Substitutions in a minibinder against bacterial valyl-tRNA synthetase

The starting design is a helical minibinder of 63 residues, modelled with its second and third helices and the loop between them lying against a target sequence from bacterial valyl-tRNA synthetase. Nothing here is measured: both the structures and the outcomes come from a structure prediction model.

Target sequence: MDITPLIPEDRQVIDSYGPGRFQIAGITYTGPVLVFPNAVLSWDVAESDDVFSALDPATLGAISAANPAIEVLLLGTGAKTEFVRPSLKASIKQSIGLTPDAMETGAACRTYNILLAEGRRVAAAMMPV

Starting design: MKYSIKEMGERARELYEAGEISEELYKYFIKYLSFNDNGSDELFSEEEVKRQLYALYIIKFRQ

Backbone model:
């Protein structure tokens, strides 16, 4: 079931980020996000979850369902670099077919933008700073 | 030591001239900085610069 409103086909470039929020293609989003070239979705992670110790790969299901298929997944860990265990990366690969590249969220935003500009099929799953 | 976006480019040039990164990665990093130079006064540590270079290498050149 698609739980997110239809989103325009315009490219979703990340304009800026700050505490608790992102500005993407001129729109402000609060909280965790899944960013696709053609869509932005809320990343449905519970506030009580520790994203990087107990992340359920099912919350990334929209990434595997994307059309056209996503080839690069960035994982933004927030204001600081967080360790993402190899076992979690393996679980994500097993679940959605992609190994994420984890980095602090600012780096993920900047990397997403250049890959998007190159026409790469990139998505970013990010905690805000 | 902390670097602005523009100073990250100067640091990358030094790394390239020292033979620590390839010309291809250096040129790509300069492009990366130009796409992301939004006038922010955010500052980055040496470690952050090197992590960003490594991430771009893995994603663009070794994946």
């Amino acid at each position: 079931m698609d739980i997110t409103p239809l989103i325009p086909e315009d490219r979703q470039v990340i304009d800026s980020y700050g505490p608790g929020r992102f500005q993407i293609a001129g729109i402000t989003y609060t909280g965790p996000v899944l960013v696709f070239p053609n869509a932005v979705l809320s990343w449905d992670v519970a506030e009580s979850d520790d994203v990087f110790s107990a992340l359920d790969p099912a919350t990334l299901g929209a990434i595997s369902a994307a059309n056209p298929a996503i080839e690069v997944l960035l994982l933004g860990t927030g204001a600081k670099t967080e360790f993402v265990r190899p076992s979690l990366k393996a679980s994500i690969k097993q679940s959605i077919g992609l190994t994420p590249d984890a980095m602090e969220t600012g780096a993920a935003c900047r990397t997403y933008n250049i890959l998007l500009a190159e026409g790469r099929r990139v998505a970013a799953a990010m905690m805000p700073v | 030591m902390k670097y602005s976006i523009k100073e990250m480019g100067e640091r990358a040039r030094e790394l390239y001239e020292a033979g620590e990164i390839s010309e291809e990665l250096y040129k790509y990093f300069i492009k990366y900085l130009s796409f992301n130079d939004n006038g922010s006064d955010e500052l980055f540590s040496e470690e952050e610069v090197k992590r960003q270079l490594y991430a771009l290498y893995i994603i663009k050149f070794r994946q």

The binder sits mainly along the target helix that carries R110, T111, I114, A117 and E118. From binder helix 2, Y28, Y32 and F35 gather around target I114, Y32 and N36 hydrogen-bond to target R110, and K31 forms a salt bridge with target E118. In the binder loop, E42 reaches target Y17 and R110, and F44 rests against that same arginine. From helix 3, R51 pairs with target E104, Q52 hydrogen-bonds to target T111, I59 lies against target D101 and L115, and K60 pairs with target E118. Each step modifies the best design so far, called the baseline, and is compared with it.

Step 1. With E48A and L56M in place, predicted binding is weaker than for the starting design. In binder helix 3, E48 lies near the like-charged target E104, and L56 only grazes target T111. Alanine should relieve the repulsion, but the variant cannot be placed reliably on the target, so the contacts do not explain the decline. Neither substitution is kept.

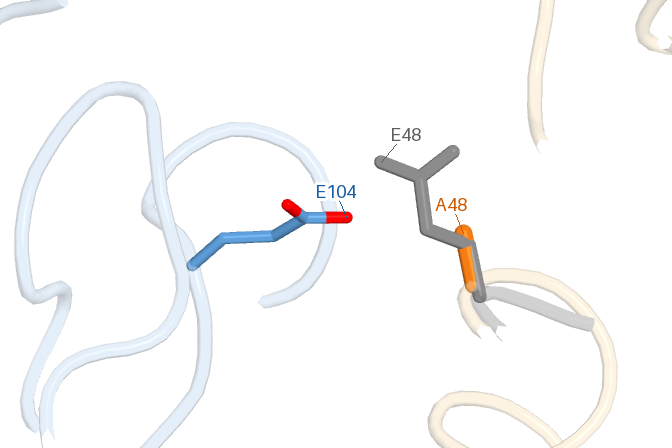
Binder E48A beside target E104, with the old side chain gray, the new one orange and target residues blue. These views use one predicted model apiece and draw its polar contacts as dashes; the discussion ignores those that don't recur across predictions.

Step 2. Once E48R and L56M are made, the binder is expected to grip the target more loosely than the baseline does. Arginine could in principle turn the repulsion from target E104 into attraction, yet no dependable complex emerges. This step and the previous one both remove E48 and introduce M56, so either change could be responsible. The starting design remains the baseline.

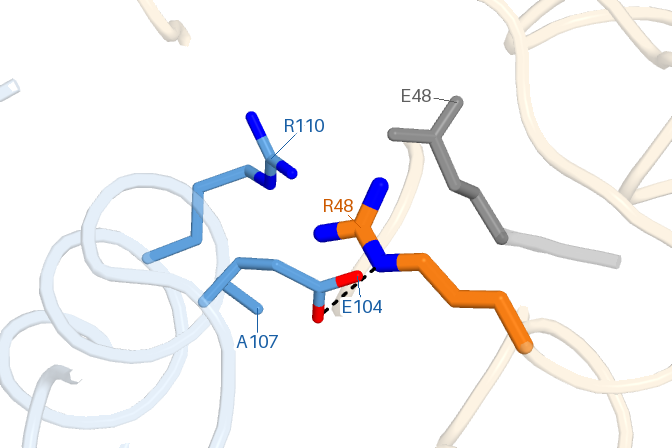
Binder E48R with target E104, A107 and R110.

Step 3. Where Y28F and F35Y are made, computed affinity climbs sharply. Both lie in binder helix 2. Position 28 loses its hydroxyl and its hydrogen bond to target E118, but the ring still lies against target I114 and E118. Position 35 gains a hydroxyl, stays on target I114 and A117, and now reaches target I7. Elsewhere, binder N38 gains a hydrogen bond to the backbone of target D15, Q52 meets target A107, and E42 settles against target Y17 while losing its salt bridge to target R110. Binder K60 is also no longer close to the like-charged target R120. The gain may reflect this wider adjustment and cannot be assigned to either substitution alone. Both are carried forward.

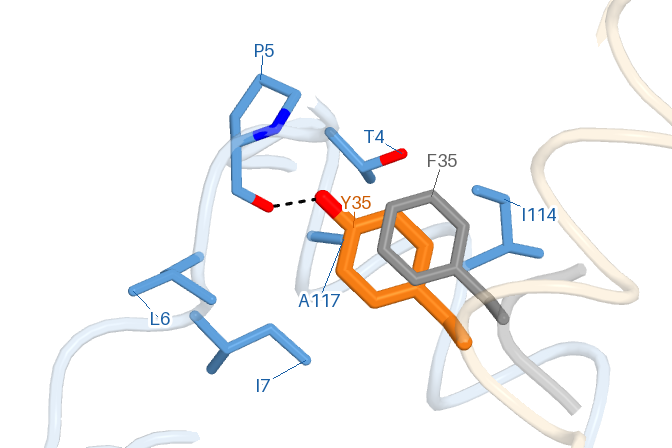
Binder F35Y with target T4, P5, L6, I7, I114 and A117.

Step 4. The binder is modified through F28M, and its predicted affinity falls steeply. The baseline ring covers target I114 and E118, whereas the methionine variant has no well-defined position on the target. Methionine is hydrophobic but flexible, which suggests that this site depends on the broad, rigid face of a ring. F28 stays.

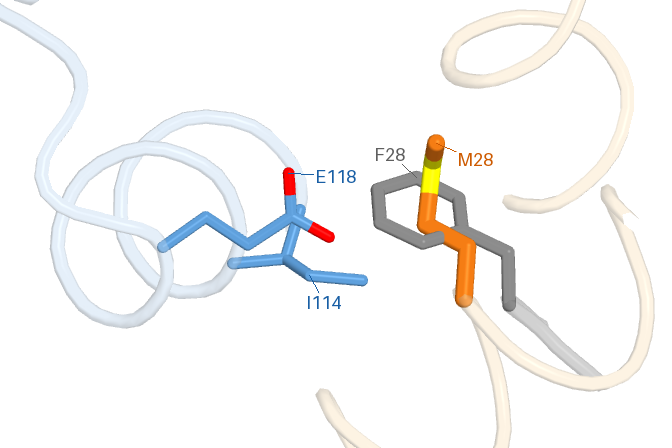
Binder F28M with target I114 and E118.

Step 5. The model indicates that A55V strengthens the interface. In binder helix 3, alanine scarcely reaches M103 on a target strand, while valine makes full contact with it. The added methyl groups probably fill space beside this nonpolar side chain, outweighing the lost contact between binder Q52 and target A107. V55 joins the baseline.

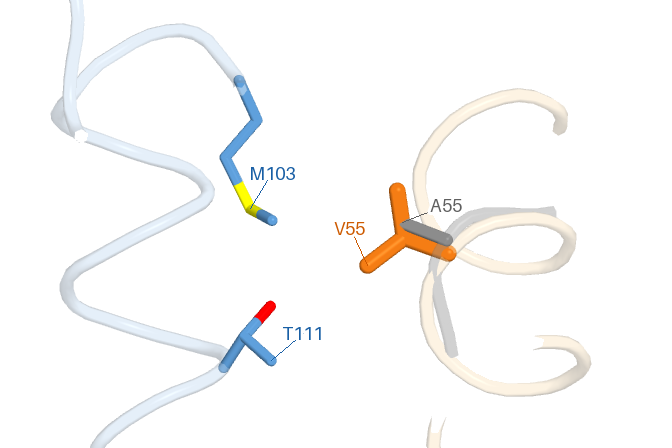
Binder A55V with target M103 and T111.

Step 6. Adding K6Y and N36Y is predicted to make binding much weaker. Binder K6, in helix 1, has no consistent target contact. N36, in helix 2, lies against target R110 and hydrogen-bonds to its backbone and to target N113. A bulky tyrosine is unlikely to reproduce these close polar contacts, although the variant's placement is uncertain and K6Y may contribute. Both are discarded.

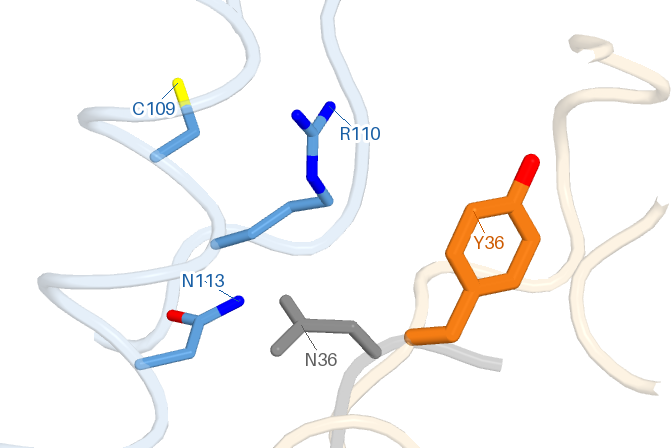
Binder N36Y, overlaid on the baseline pose, with target C109, R110 and N113.

Step 7. With F28I and S34A in place, modelled binding is far weaker than for the baseline. In binder helix 2, F28 rests on target I114 and E118, while S34 makes no lasting contact with the target. The variant yields no trustworthy complex. As with methionine, loss of the ring at 28 is a plausible cause, though the effect of S34A is not separated from it. The baseline is unchanged.

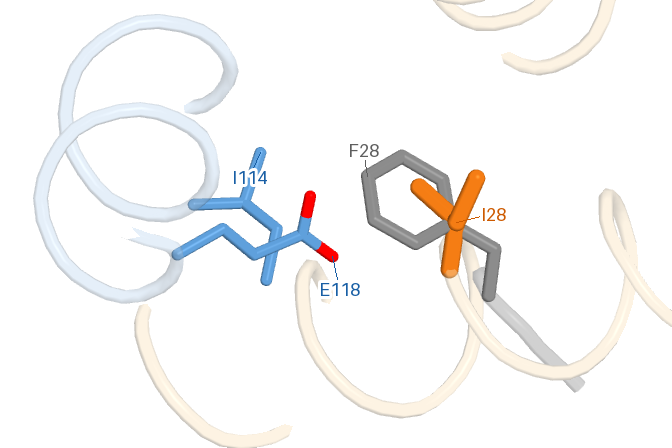
Binder F28I with target I114 and E118.

Step 8. Once Y32M and F44R are made, the binder is expected to hold the target much more loosely. Binder Y32 hydrogen-bonds to target R110 and lies against both R110 and I114, and loop residue F44 also flanks that arginine. The new contacts cannot be assigned, but methionine lacks the ring and hydroxyl, and R44 would bring a positive charge toward target R110. Either could be harmful, and neither is retained.

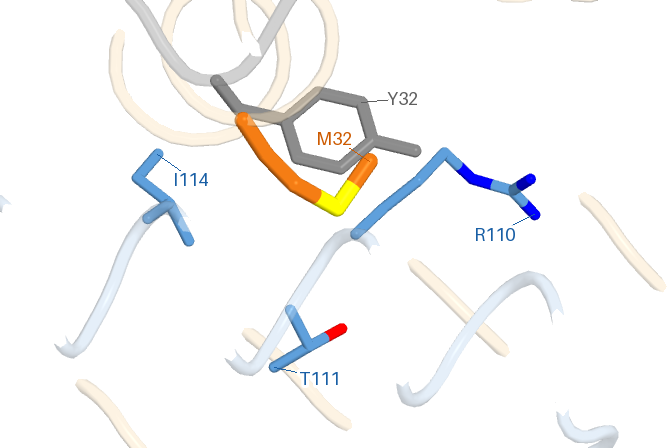
Binder Y32M with target R110, T111 and I114.

Step 9. Where G9L and R51M are made, predicted affinity drops markedly. Binder G9, in helix 1, has no stable target contact, and R51, in helix 3, only brushes target T81 in this baseline. These sparse contacts do not explain the result, and the variant's position is unresolved. Leucine might crowd the binder's own fold, or the positive charge near target E104 might matter. The pair is dropped.

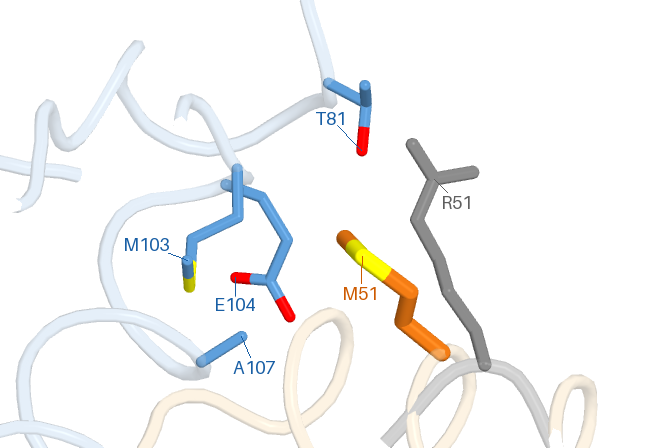
Binder R51M, overlaid on the baseline pose, with target T81, M103, E104 and A107.

Step 10. The binder is altered by N38Y, and its computed affinity falls a long way. From the binder loop, N38 hydrogen-bonds to the backbone of target D15, a strand residue. With tyrosine there, the model finds no convincing bound arrangement. A small amide probably suits this close approach to the backbone better than a large ring does. N38 is kept.

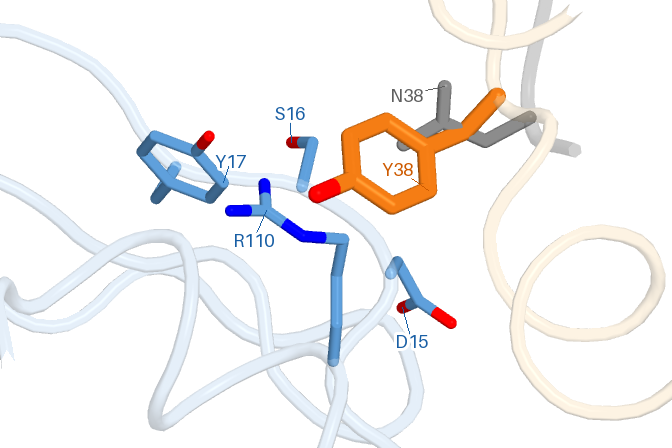
Binder N38Y with target D15, S16, Y17 and R110.

Step 11. According to the model, G9M and K60H greatly weaken the interface. Binder G9 has no regular target partner, but K60 in helix 3 forms a salt bridge with target E118. Histidine is shorter and mostly uncharged, so it would probably give up that pairing. The variant is not reliably positioned, and a large side chain at 9 may share the blame, as in step 9. Neither substitution is adopted.

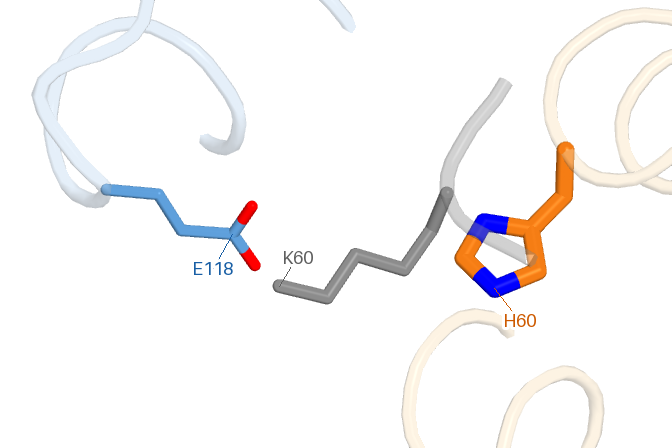
Binder K60H with target E118.

Step 12. Adding L33F and E42R should, by prediction, make binding far weaker. Binder L33, in helix 2, does not steadily touch the target, whereas loop residue E42 lies against target Y17 and hydrogen-bonds to it. Arginine could disrupt that bond and repel nearby target R110. Without a clear bound structure, strain from the larger F33 remains possible too. The baseline stands.

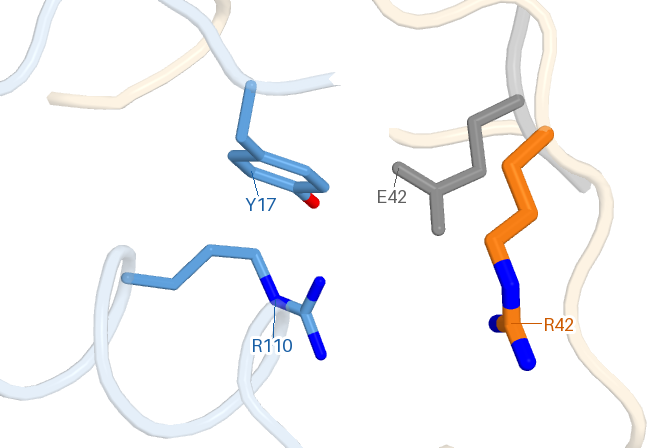
Binder E42R, overlaid on the baseline pose, with target Y17 and R110.

Step 13. With Y35W and F44E in place, predicted binding is much weaker than for the baseline. Binder Y35 here occupies a nonpolar patch formed by target L6, I7, I114 and A117, and F44 leans on target R110. The variant's contacts are indeterminate. Tryptophan may be too large for the patch, and glutamate, although opposite in charge to arginine, removes the flat surface that F44 offers it. Both are set aside.

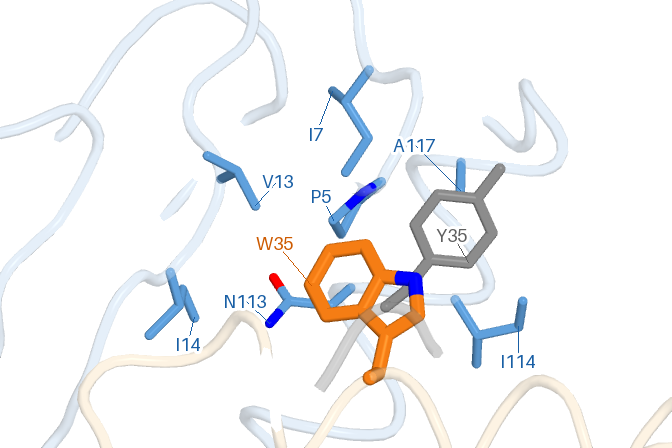
Binder Y35W, overlaid on the baseline pose, with target P5, I7, V13, I14, N113, I114 and A117.

Step 14. Once V55W and Q63R are made, the binder is expected to grip the target more tightly. Where valine meets only target M103, tryptophan spreads across M103, E104 and A107. At the binder's C terminus, Q63 just skims target R120, while R63 forms a salt bridge with target D101. Binder R51 regains its salt bridge to target E104, although Y35 loses contact with target L6 and I7. Broader packing and added charge pairing may both help, but their shares are unknown. Both substitutions enter the baseline.

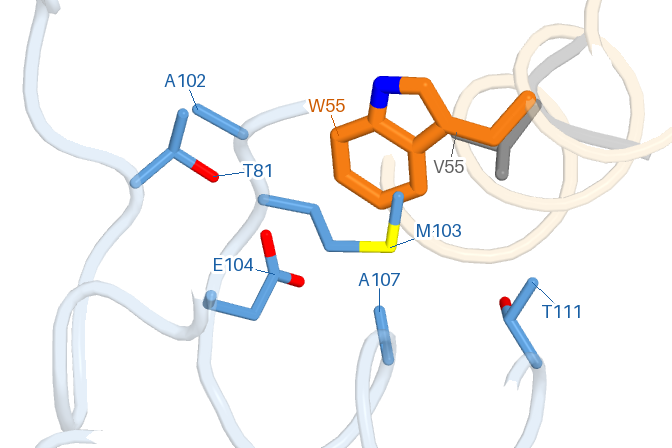
Binder V55W with target T81, A102, M103, E104, A107 and T111.

Step 15. Where K60D is made, modelled affinity declines steeply. Binder K60 pairs with target E118, and the aspartate pairs with target R120 instead. The exchange is evidently unequal, perhaps because it puts a negative charge near target E118 while removing a partner of that glutamate. A new salt bridge has to be weighed against what it replaces. K60 is retained.

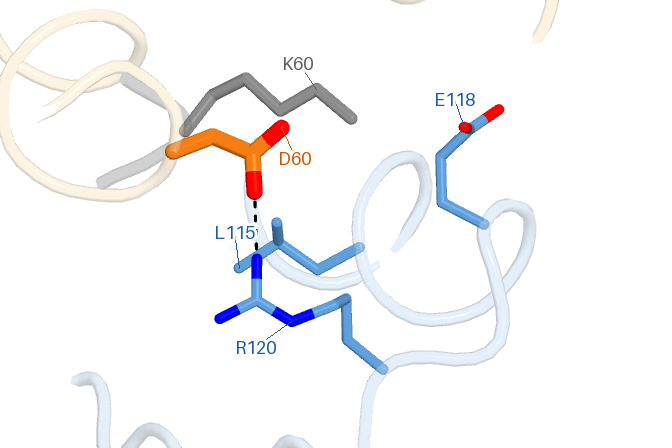
Binder K60D with target L115, E118 and R120.

Step 16. The binder is modified through F44E and I59E, and its predicted affinity falls heavily. In the baseline, loop residue F44 contacts target R110, and I59 in helix 3 sits against target D101 and L115. The model cannot settle on a placement for the variant. Glutamate at 59 would face an acid and a nonpolar side chain, an unfavorable setting, but F44E also appears in step 13 and may contribute in both cases. Neither is kept.

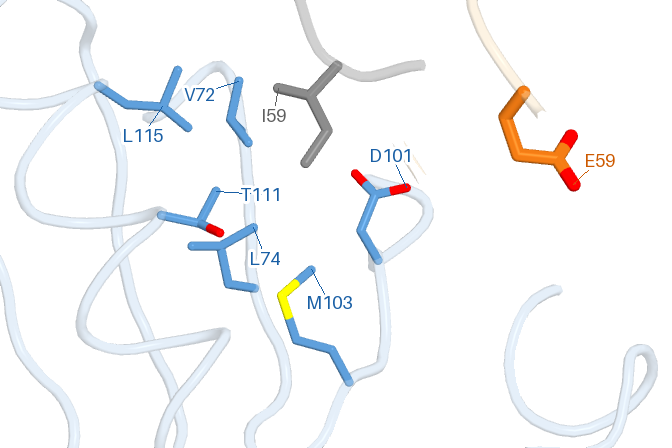
Binder I59E, overlaid on the baseline pose, with target V72, L74, D101, M103, T111 and L115.

The best design overall is that of step 14, which differs from the start by Y28F, F35Y, A55W and Q63R. Its predicted binding is far better than that of the starting design, and its interface is modelled with confidence.

Final design: MKYSIKEMGERARELYEAGEISEELYKFFIKYLSYNDNGSDELFSEEEVKRQLYWLYIIKFRR

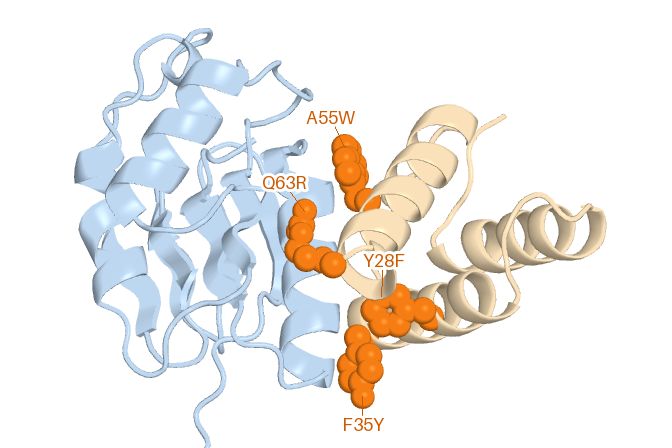
The final complex, with the target pale blue, the binder pale orange and side chains that differ from the start as orange spheres.

The predictions favor a binder that surrounds target I114 with aromatic rings from helix 2, here F28, Y32 and Y35. The case for a ring is clearest at 28, where methionine alone is very costly. On helix 3 they favor a hydrophobic side chain at 55 large enough to reach target M103: valine improves on alanine, and tryptophan, tested together with R63, does better still.

Around target R110, the favored design keeps binder Y32, N36, E42, F44 and Q52, with a compact N38 bonding to the backbone of target D15. It meets the target's acids with positive charges, placing K31 and K60 at target E118, R51 at target E104 and R63 at target D101, and it keeps nonpolar I59 against target L115.

The predictions argue most directly against removing the ring at binder position 28, placing a bulky ring at 38 or reversing the charge at 60. Less certainly, because these were tested only in pairs, they disfavor large residues at 9 and 36, tryptophan at 35, arginine at 42, loss of the rings at 32 and 44, and an acid at 59.